Client: A histidine flanked by an arginine and a lysine stands out on a helix at this site. The target is a DUF2218 domain-containing protein from an unclassified Marinobacter, and the binder is an antibody Fv.

Target sequence: MKKESPPVKTLQTIVAIEQPSLLLNRLCKHFRHKVPAEWDEHQGRVEFKPGLCLLTAEGNRLHILLEAETDSALESLKMILDIHIQRMARKEELELTWESAPT

Starting design: VH: DVQLVESGGGLVQPGGSRKLSCAASGFTFEDYEMHWVRQAPEKGLEWVAYIDKDGDDKYYADTVKGRFTISRDNPKNTLFLQMTSLRSEDTAMYYCARLWSFDFLLTESEAVWGAGTTVTVSS VL: DIQLTQSPASLAVSLGQRVTISCRASESVELSGYNFMQWYQQKPGQPPKLLIYAASKLQSGVPARFSGSGSGTDFSLNIHPVEEDDIAMYFCQQDRLYRVTFGGGTKLEIK

Predicted starting complex, target first:
């Protein structure tokens, strides 16, 4: 009866920032008011309606991986993250480059 | 029903002080950023102040910066605007507002305005 | 702060006509492809009511004769066909960052 889900599509980016755990915390804390979110100092998981966002803070980098079933959903997640990262990092000129992730 | 109700307006002398309150009901108040917006008689809308969900970040219009303080009491579902050094140009209807924000795309929320409370600064 | 200039300041049109209200921002209100521009309607004695968000998205319950367009610094609110219920003030508003500003308003009257 149940069909296998189609393969998820992915986009990822790396945010170069001196305190990636601080940005991770601000993002996850913000989104927890709206959607399910679980995180610690190094990793975060946010379950948006269009799909999943996984965050990993290490060194001076915040890695963000987006997973969704469609390209349209991925673009929605990308826009959500782009806007929130720029506003919460307090650097409105920060530009992110997104690319498909291996898997 | 979602509702915002302002109170605390009235007549005040120049240089005086006044604290406005806004009681929120029908929604989870602590999940939303809040604003004060004012409108002088027969004039346009002027944004006054912003406060984030936790009360950690606050922003003010230049016209009120240093004189007004926005605050919130989340357990009591109440937003405040402490006004000091009032001037005649502060005479206006003051609205408590949950303005539309980008985050509402995530939650299907709507903008909400109170009916306002009038502050009149006159000698 | 981002200044918003609305034009015209007032206008009168016949029922059924098209109205276009312009809002020009002193700097872009666009961030990452999203335009932080809203339009409000305000009738006498009432608080403002949201019509359009994100430059072009129609708020639930707002008639389809209202529409918004534009990007970056130049935005428009369109009303067609104009009905008597549309007599009101109209304001554009931006919130690109946390500091909000409003346009000066446009008064719409019916001839």
């Amino acid at each position: 009866m149940k069909k296998e889900s189609p393969p998820v599509k992915t986009l990822q980016t790396i945010v170069a920032i001196e305190q990636p755990s601080l940005l991770l915390n601000r993002l996850c804390k913000h989104f927890r008011h709206k959607v399910p979110a679980e995180w610690d100092e190094h990793q975060g998981r946010v379950e948006f309606k269009p799909g999943l966002c996984l965050l990993t803070a290490e060194g001076n980098r915040l890695h963000i991986l987006l997973e969704a079933e469609t390209d349209s959903a991925l673009e929605s997640l990308k826009m959500i993250l782009d806007i929130h990262i720029q506003r919460m990092a307090r650097k409105e000129e920060l530009e992110l480059t997104w690319e498909s992730a291996p898997t | 029903d979602v509702q915002l109700v302002e109170s605390g307006g009235g007549l005040v002398q120049p240089g005086g002080s006044r604290k406005l309150s806004c009681a929120a009901s029908g929604f989870t108040f602590e999940d939303y950023e809040m604003h004060w917006v004012r409108q002088a008689p027969e004039k346009g809308l002027e944004w006054v102040a912003y406060i984030d969900k936790d009360g950690d970040d606050k922003y003010y219009a230049d016209t009120v910066k240093g004189r007004f303080t926005i605050s919130r009491d989340n357990p009591k579902n109440t937003l405040f605007l402490q006004m000091t050094s009032l001037r005649s140009e502060d005479t206006a209807m003051y609205y408590c507002a949950r303005l539309w924000s980008f985050d509402f795309l995530l939650t299907e929320s709507e903008a909400v305005w109170g009916a306002g409370t009038t502050v009149t600064v006159s000698s | 702060d981002i200044q918003l200039t609305q034009s015209p300041a007032s206008l009168a049109v016949s029922l059924g006509q098209r109205v276009t209200i312009s809002c020009r921002a002193s700097e872009s209100v666009e961030l990452s492809g999203y335009n932080f521009m809203q339009w409000y309607q305000q009738k006498p004695g009432q608080p403002p009511k949201l019509l359009i968000y994100a430059a072009s998205k129609l708020q639930s319950g707002v008639p389809a004769r209202f529409s918004g367009s534009g990007s970056g610094t130049d935005f428009s609110l369109n009303i067609h066909p104009v009905e008597e219920d549309d007599i009101a003030m109209y304001f554009c508003q931006q919130d690109r960052l946390y500091r909000v500003t409003f346009g000066g308003g446009t008064k719409l009257e019916i001839k």

Consultant: That is target His33, numbering sequentially along each chain. I mark antibody residues as heavy or light; the rest belong to the target. All structures here are predicted, and the binding outcomes are computed from their interfaces rather than measured. Each step is compared with the parent, the best design so far.

Client: Tell me what heavy Asp31 to Asn, together with light Arg96 to Lys, does to affinity for the target.

Consultant: Leaves it about unchanged, by prediction, so the parent stays. In CDR-H1, heavy Asn31 rests against His33 as the aspartate does and adds a hydrogen bond to it. Light Lys96 keeps the hydrogen bond to Arg87, which comes from its backbone and so plausibly tolerates the swap.

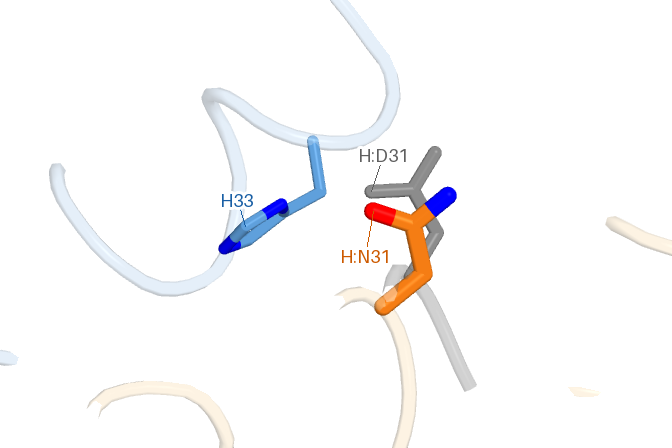
Heavy Asp31 to Asn beside target His33, with the old side chain in gray, the new one in orange and the target in blue. In every panel, a dashed line is a polar contact in that particular model; some don't hold up in repeat predictions, and the text doesn't count them.

Client: Would heavy Asp31 to Asn with heavy Lys53 to Arg tighten or loosen the grip on the target?

Consultant: Neither, the prediction suggests, and we keep the parent. Heavy Asn31 bonds to His33 and, through its backbone, to Lys34. In CDR-H2, heavy Arg53 makes more contact with His30 than the lysine does, but still holds a positive charge near Lys34.

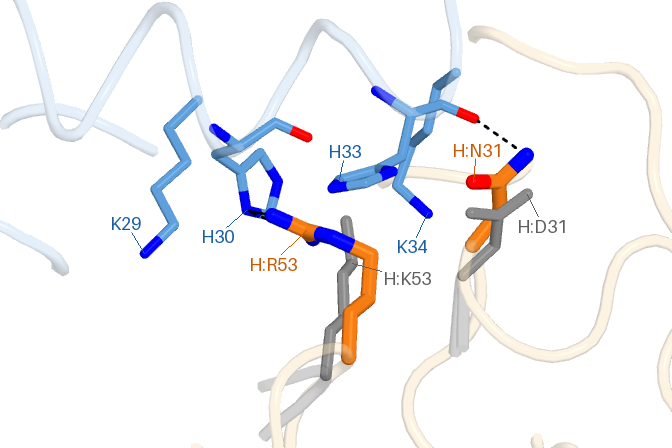
Heavy Lys53 to Arg and heavy Asp31 to Asn, with target Lys29, His30, His33 and Lys34.

Client: In what direction, if any, would heavy Ala111 to Pro move binding?

Consultant: Upward, as modelled, and this becomes the parent. Neither residue makes steady contact with the target, though elsewhere heavy Tyr59 gains a hydrogen bond to Arg90. Proline restricts the backbone, so it may steady CDR-H3, but the contacts don't establish that.

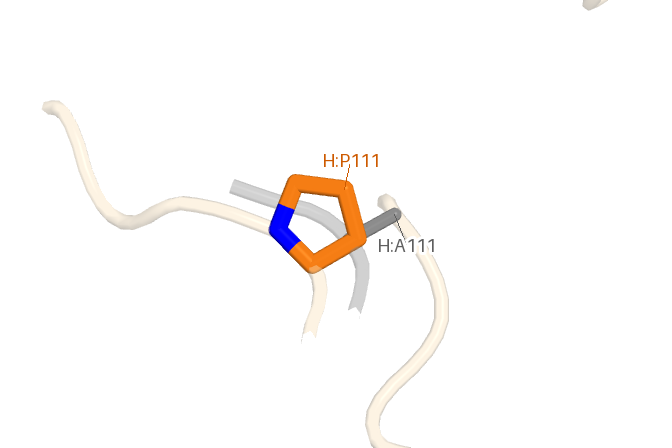
Heavy Ala111 to Pro, with no target residue close enough to draw.

Client: Say what light Phe36 to Asp does to the interaction with the target.

Consultant: It loosens the predicted interaction, so we drop it. This CDR-L1 ring lies against Ile83 and Arg87, whereas aspartate only grazes Arg87. Light Leu31 picks up contact with Ile83, but heavy Phe102 loses His84. A small charged group seems a poor cover for this hydrophobic patch.

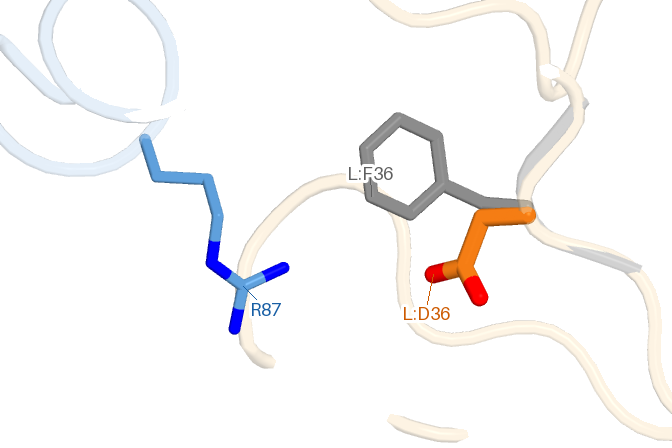
Light Phe36 to Asp near target Arg87, with the old binder laid onto the new pose.

Client: What does heavy Asp103 to Ser do to affinity?

Consultant: Lowers it in the model, and the parent stands. From CDR-H3, the aspartate hydrogen-bonds to His30 and His84. Serine, shorter and neutral, loses that link and merely brushes Lys34. Either reach or charge could be what is missing.

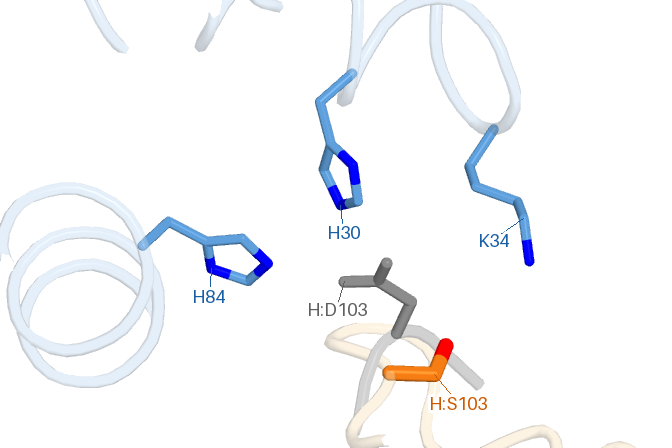
Heavy Asp103 to Ser, with target His30, Lys34 and His84.

Client: Would light Ser32 to Asn tighten or loosen the grip?

Consultant: Loosen it, by prediction, so serine stays. Its hydroxyl suits a hydrogen bond with Gln86, while asparagine sits against Asp82 without that bond. The larger side chain probably fits this spot in CDR-L1 less well.

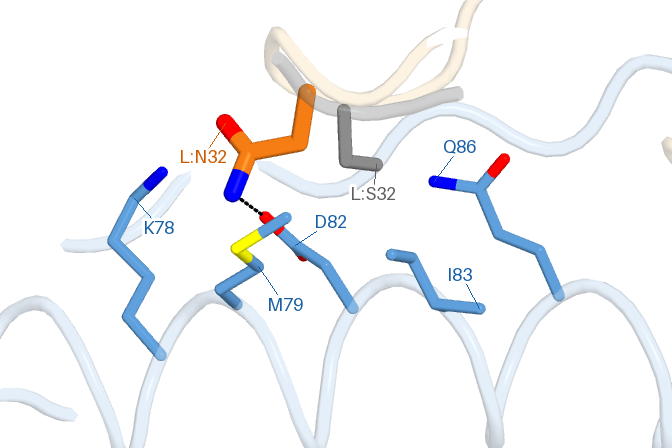
Light Ser32 to Asn, with target residues including Asp82, Ile83 and Gln86.

Client: Which way, if any, would light Asp95 to Gly move binding?

Consultant: Downward, as computed, and we discard it. The aspartate's backbone bonds to Arg87, but glycine has no lasting contact, and heavy Asp103 also loses its bond to His84. Removing the side chain may disturb how CDR-L3 presents its backbone.

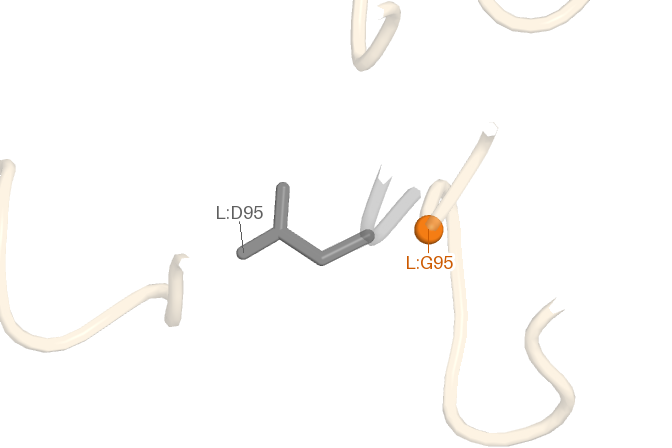
Light Asp95 to Gly, with no target residue near enough to show.

Client: Say what light Tyr98 to His does to the interaction.

Consultant: Nothing notable; the modelled interaction holds, and the parent is unchanged. Tyrosine leans on Arg87, while the smaller histidine hardly reaches it, and light Leu31 gains contact with Gln86. This CDR-L3 ring's packing seems to contribute little.

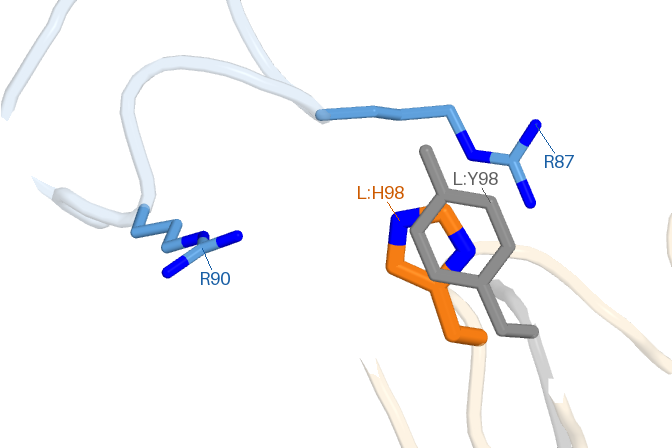
Light Tyr98 to His, with target Arg87 and Arg90.

Client: Tell me what light Tyr34 to Asp does to affinity.

Consultant: Lowers it sharply, by prediction, so tyrosine stays. Its ring, in CDR-L1, covers Met79 and Ile83. With aspartate, the complex can't be placed reliably, so there are no new contacts to read. A charge facing those greasy side chains is likely to be costly.

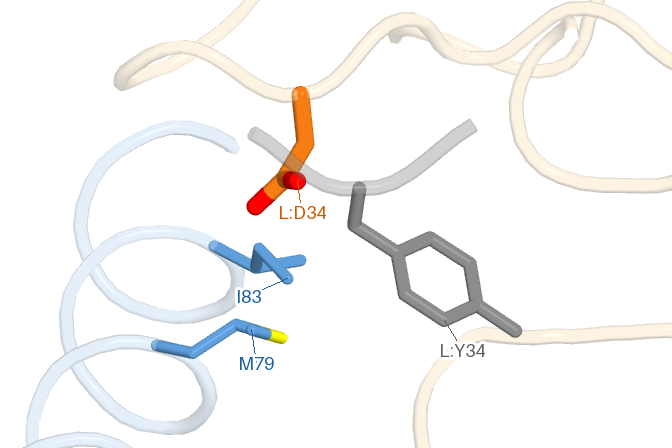
Light Tyr34 to Asp, with target Met79 and Ile83.

Client: Would heavy Lys53 to Gln tighten or loosen the grip?

Consultant: Tighten it, the model says, and this is the new parent. Glutamine gives up the bond to the backbone of His30, but still hydrogen-bonds to that residue and rests on His33. It also removes the positive charge beside Lys34. Relief of repulsion is the likely reason, which fits arginine bringing no gain earlier.

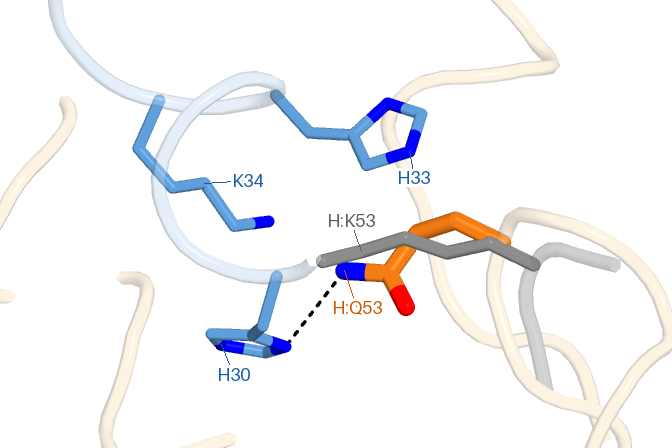
Heavy Lys53 to Gln, with target His30, His33 and Lys34.

Client: In what direction would heavy Phe102 to Leu plus heavy Asp103 to Asn move binding, if at all?

Consultant: Steeply downward in the prediction, so neither is kept. The CDR-H3 phenylalanine spans Met79, Ile80, Ile83 and His84, while leucine reaches only Ile83. Heavy Asn103 holds no steady contact, abandoning His30, His84 and Lys34. This step alone can't divide the blame.

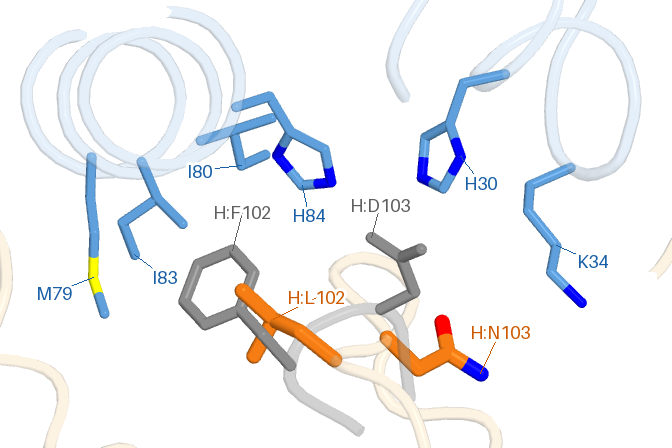
Heavy Phe102 to Leu and heavy Asp103 to Asn, with target His30, Lys34, Met79, Ile80, Ile83 and His84.

Client: What does heavy Asp56 to Glu do to the interaction?

Consultant: Nothing notable is predicted, and the parent remains. Either acid forms a salt bridge from CDR-H2 to Lys29, whose long, flexible side chain can probably accommodate the difference in length.

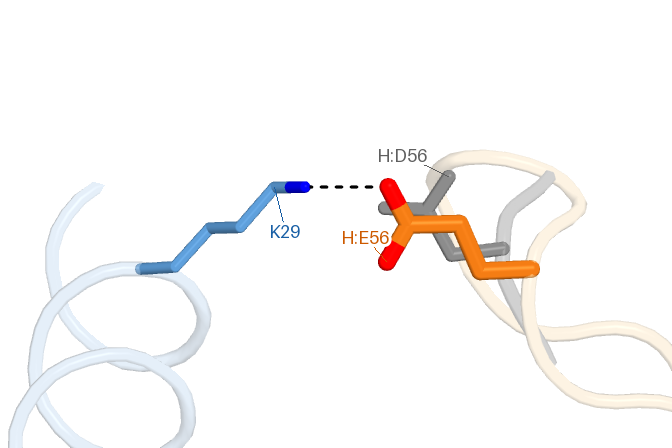
Heavy Asp56 to Glu beside target Lys29.

Client: Tell me what light Asp95 to Ser does to affinity.

Consultant: Lowers predicted affinity greatly, so we reject it. The backbone bond to Arg87 survives, yet light Leu97 loses its packing on Arg87, and heavy Phe102 and heavy Leu106 come away from Ile80. Since glycine also fares poorly, the aspartate side chain may organize the loops or complement the basic surface. Its direct contact doesn't explain the loss.

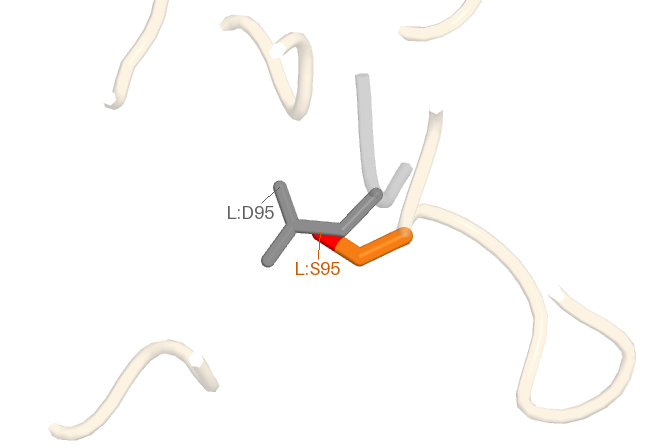
Light Asp95 to Ser, with no target residue within drawing range.

Client: Would heavy Asp103 to Asn, on its own, tighten or loosen the grip?

Consultant: Loosen it greatly, as modelled, so aspartate stays. Asparagine still hydrogen-bonds to His30 and His84, though its packing shifts from Lys34 to His30. With size and bonding so similar, I infer that the negative charge matters among these histidines and Lys34. This mutation could also account for the drop when paired with heavy Leu102.

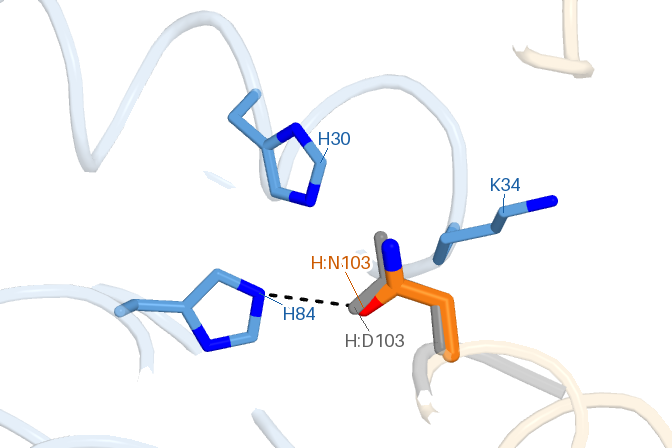
Heavy Asp103 to Asn, with target His30, Lys34 and His84.

Client: Which way, if any, would heavy Asp31 to Asn with heavy Gln53 to Pro move binding?

Consultant: Upward, by prediction, and both pass into the parent. Heavy Asn31 keeps the aspartate's contacts with His33 and Lys34. Heavy Pro53 gives up the bond to His30 but stays against His33. Elsewhere, heavy Glu33 gains a salt bridge to Lys34, heavy Asp54 meets His33, and heavy Leu106 meets Phe31. Proline, uncharged like glutamine, may settle CDR-H2 favorably, but neither mutation is tried alone, so the credit goes to the pair.

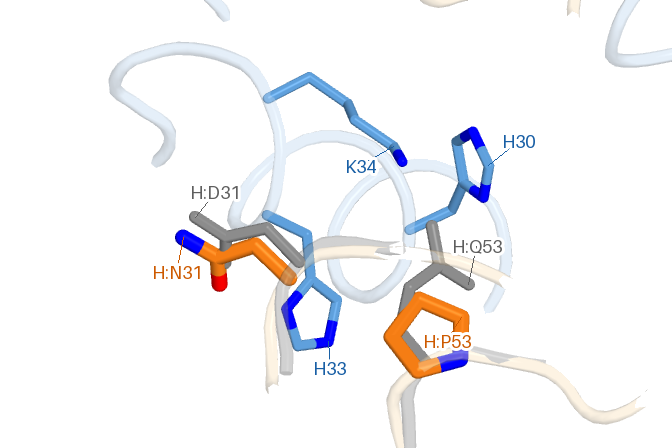
Heavy Asp31 to Asn and heavy Gln53 to Pro, with target His30, His33 and Lys34.

Client: Say what light Phe36 to Tyr with light Leu97 to Ile does to the interaction.

Consultant: It loosens the computed interaction severely, and we keep neither. Light Tyr36 still lies on Ile83. Light Ile97 touches Glu92 and loses leucine's packing and backbone bond with Arg87. Despite some new contacts elsewhere, the salt bridge from heavy Glu33 goes, and heavy Phe102 leaves Ile80 and His84. An added hydroxyl or branching nearer the backbone could shift the fit; I can't separate them.

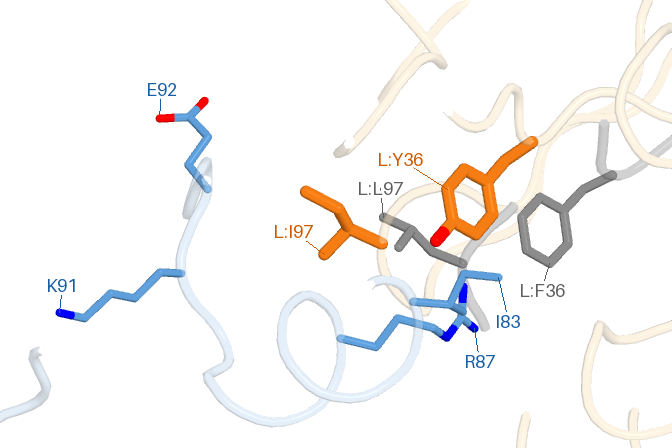
Light Phe36 to Tyr and light Leu97 to Ile, with target Ile83, Arg87, Lys91 and Glu92.

Client: What does heavy Asp103 to Ser do to affinity in this parent?

Consultant: Lowers it, by prediction, so the parent stays. Serine keeps contact with Lys34 but loses the bonds to His30 and His84. Like asparagine, it lacks the charge this position appears to need.

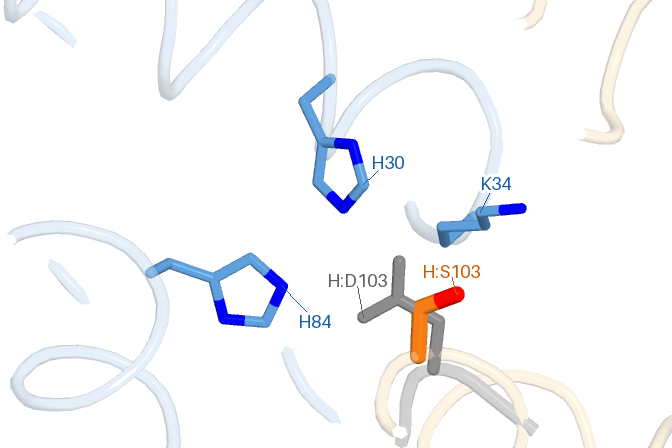
Heavy Asp103 to Ser in the current parent, with target His30, Lys34 and His84.

Client: Which design comes out best?

Consultant: The one carrying heavy Asp31 to Asn, heavy Lys53 to Pro and heavy Ala111 to Pro, with the light chain unchanged. It is predicted to bind far better than the start, and its interface is modelled with confidence.

Final design: VH: DVQLVESGGGLVQPGGSRKLSCAASGFTFENYEMHWVRQAPEKGLEWVAYIDPDGDDKYYADTVKGRFTISRDNPKNTLFLQMTSLRSEDTAMYYCARLWSFDFLLTESEPVWGAGTTVTVSS VL: DIQLTQSPASLAVSLGQRVTISCRASESVELSGYNFMQWYQQKPGQPPKLLIYAASKLQSGVPARFSGSGSGTDFSLNIHPVEEDDIAMYFCQQDRLYRVTFGGGTKLEIK

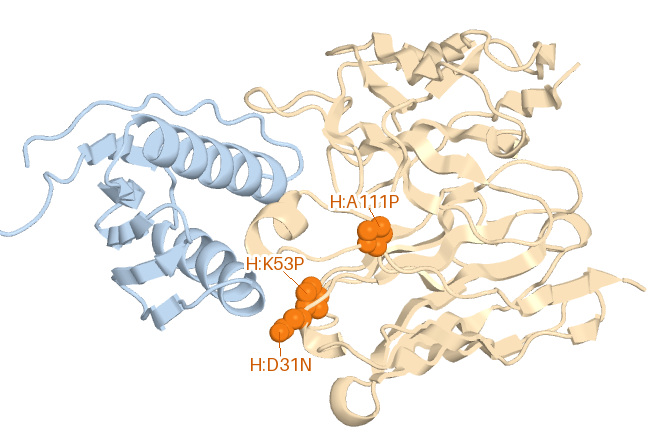
The whole final complex, with the target pale blue, the binder pale orange and side chains that differ from the start as orange spheres.

Client: So what does this target want from a binder?

Consultant: The predictions favor hydrophobic cover for Met79, Ile80 and Ile83, with acids facing the surrounding basic residues. Light Tyr34, light Phe36, heavy Phe102 and heavy Leu106 supply the cover. Heavy Asp103 belongs between His30 and His84, and either acid serves at heavy position 56, opposite Lys29. Light Asp95 supports the loop that meets Arg87, and the small light Ser32 suits Gln86. An uncharged residue is favored at heavy position 53, and proline at heavy position 111.

They argue against putting acids in place of the CDR-L1 rings, neutralizing heavy Asp103 or light Asp95, placing a positive charge near Lys34, or combining light Tyr36 with light Ile97.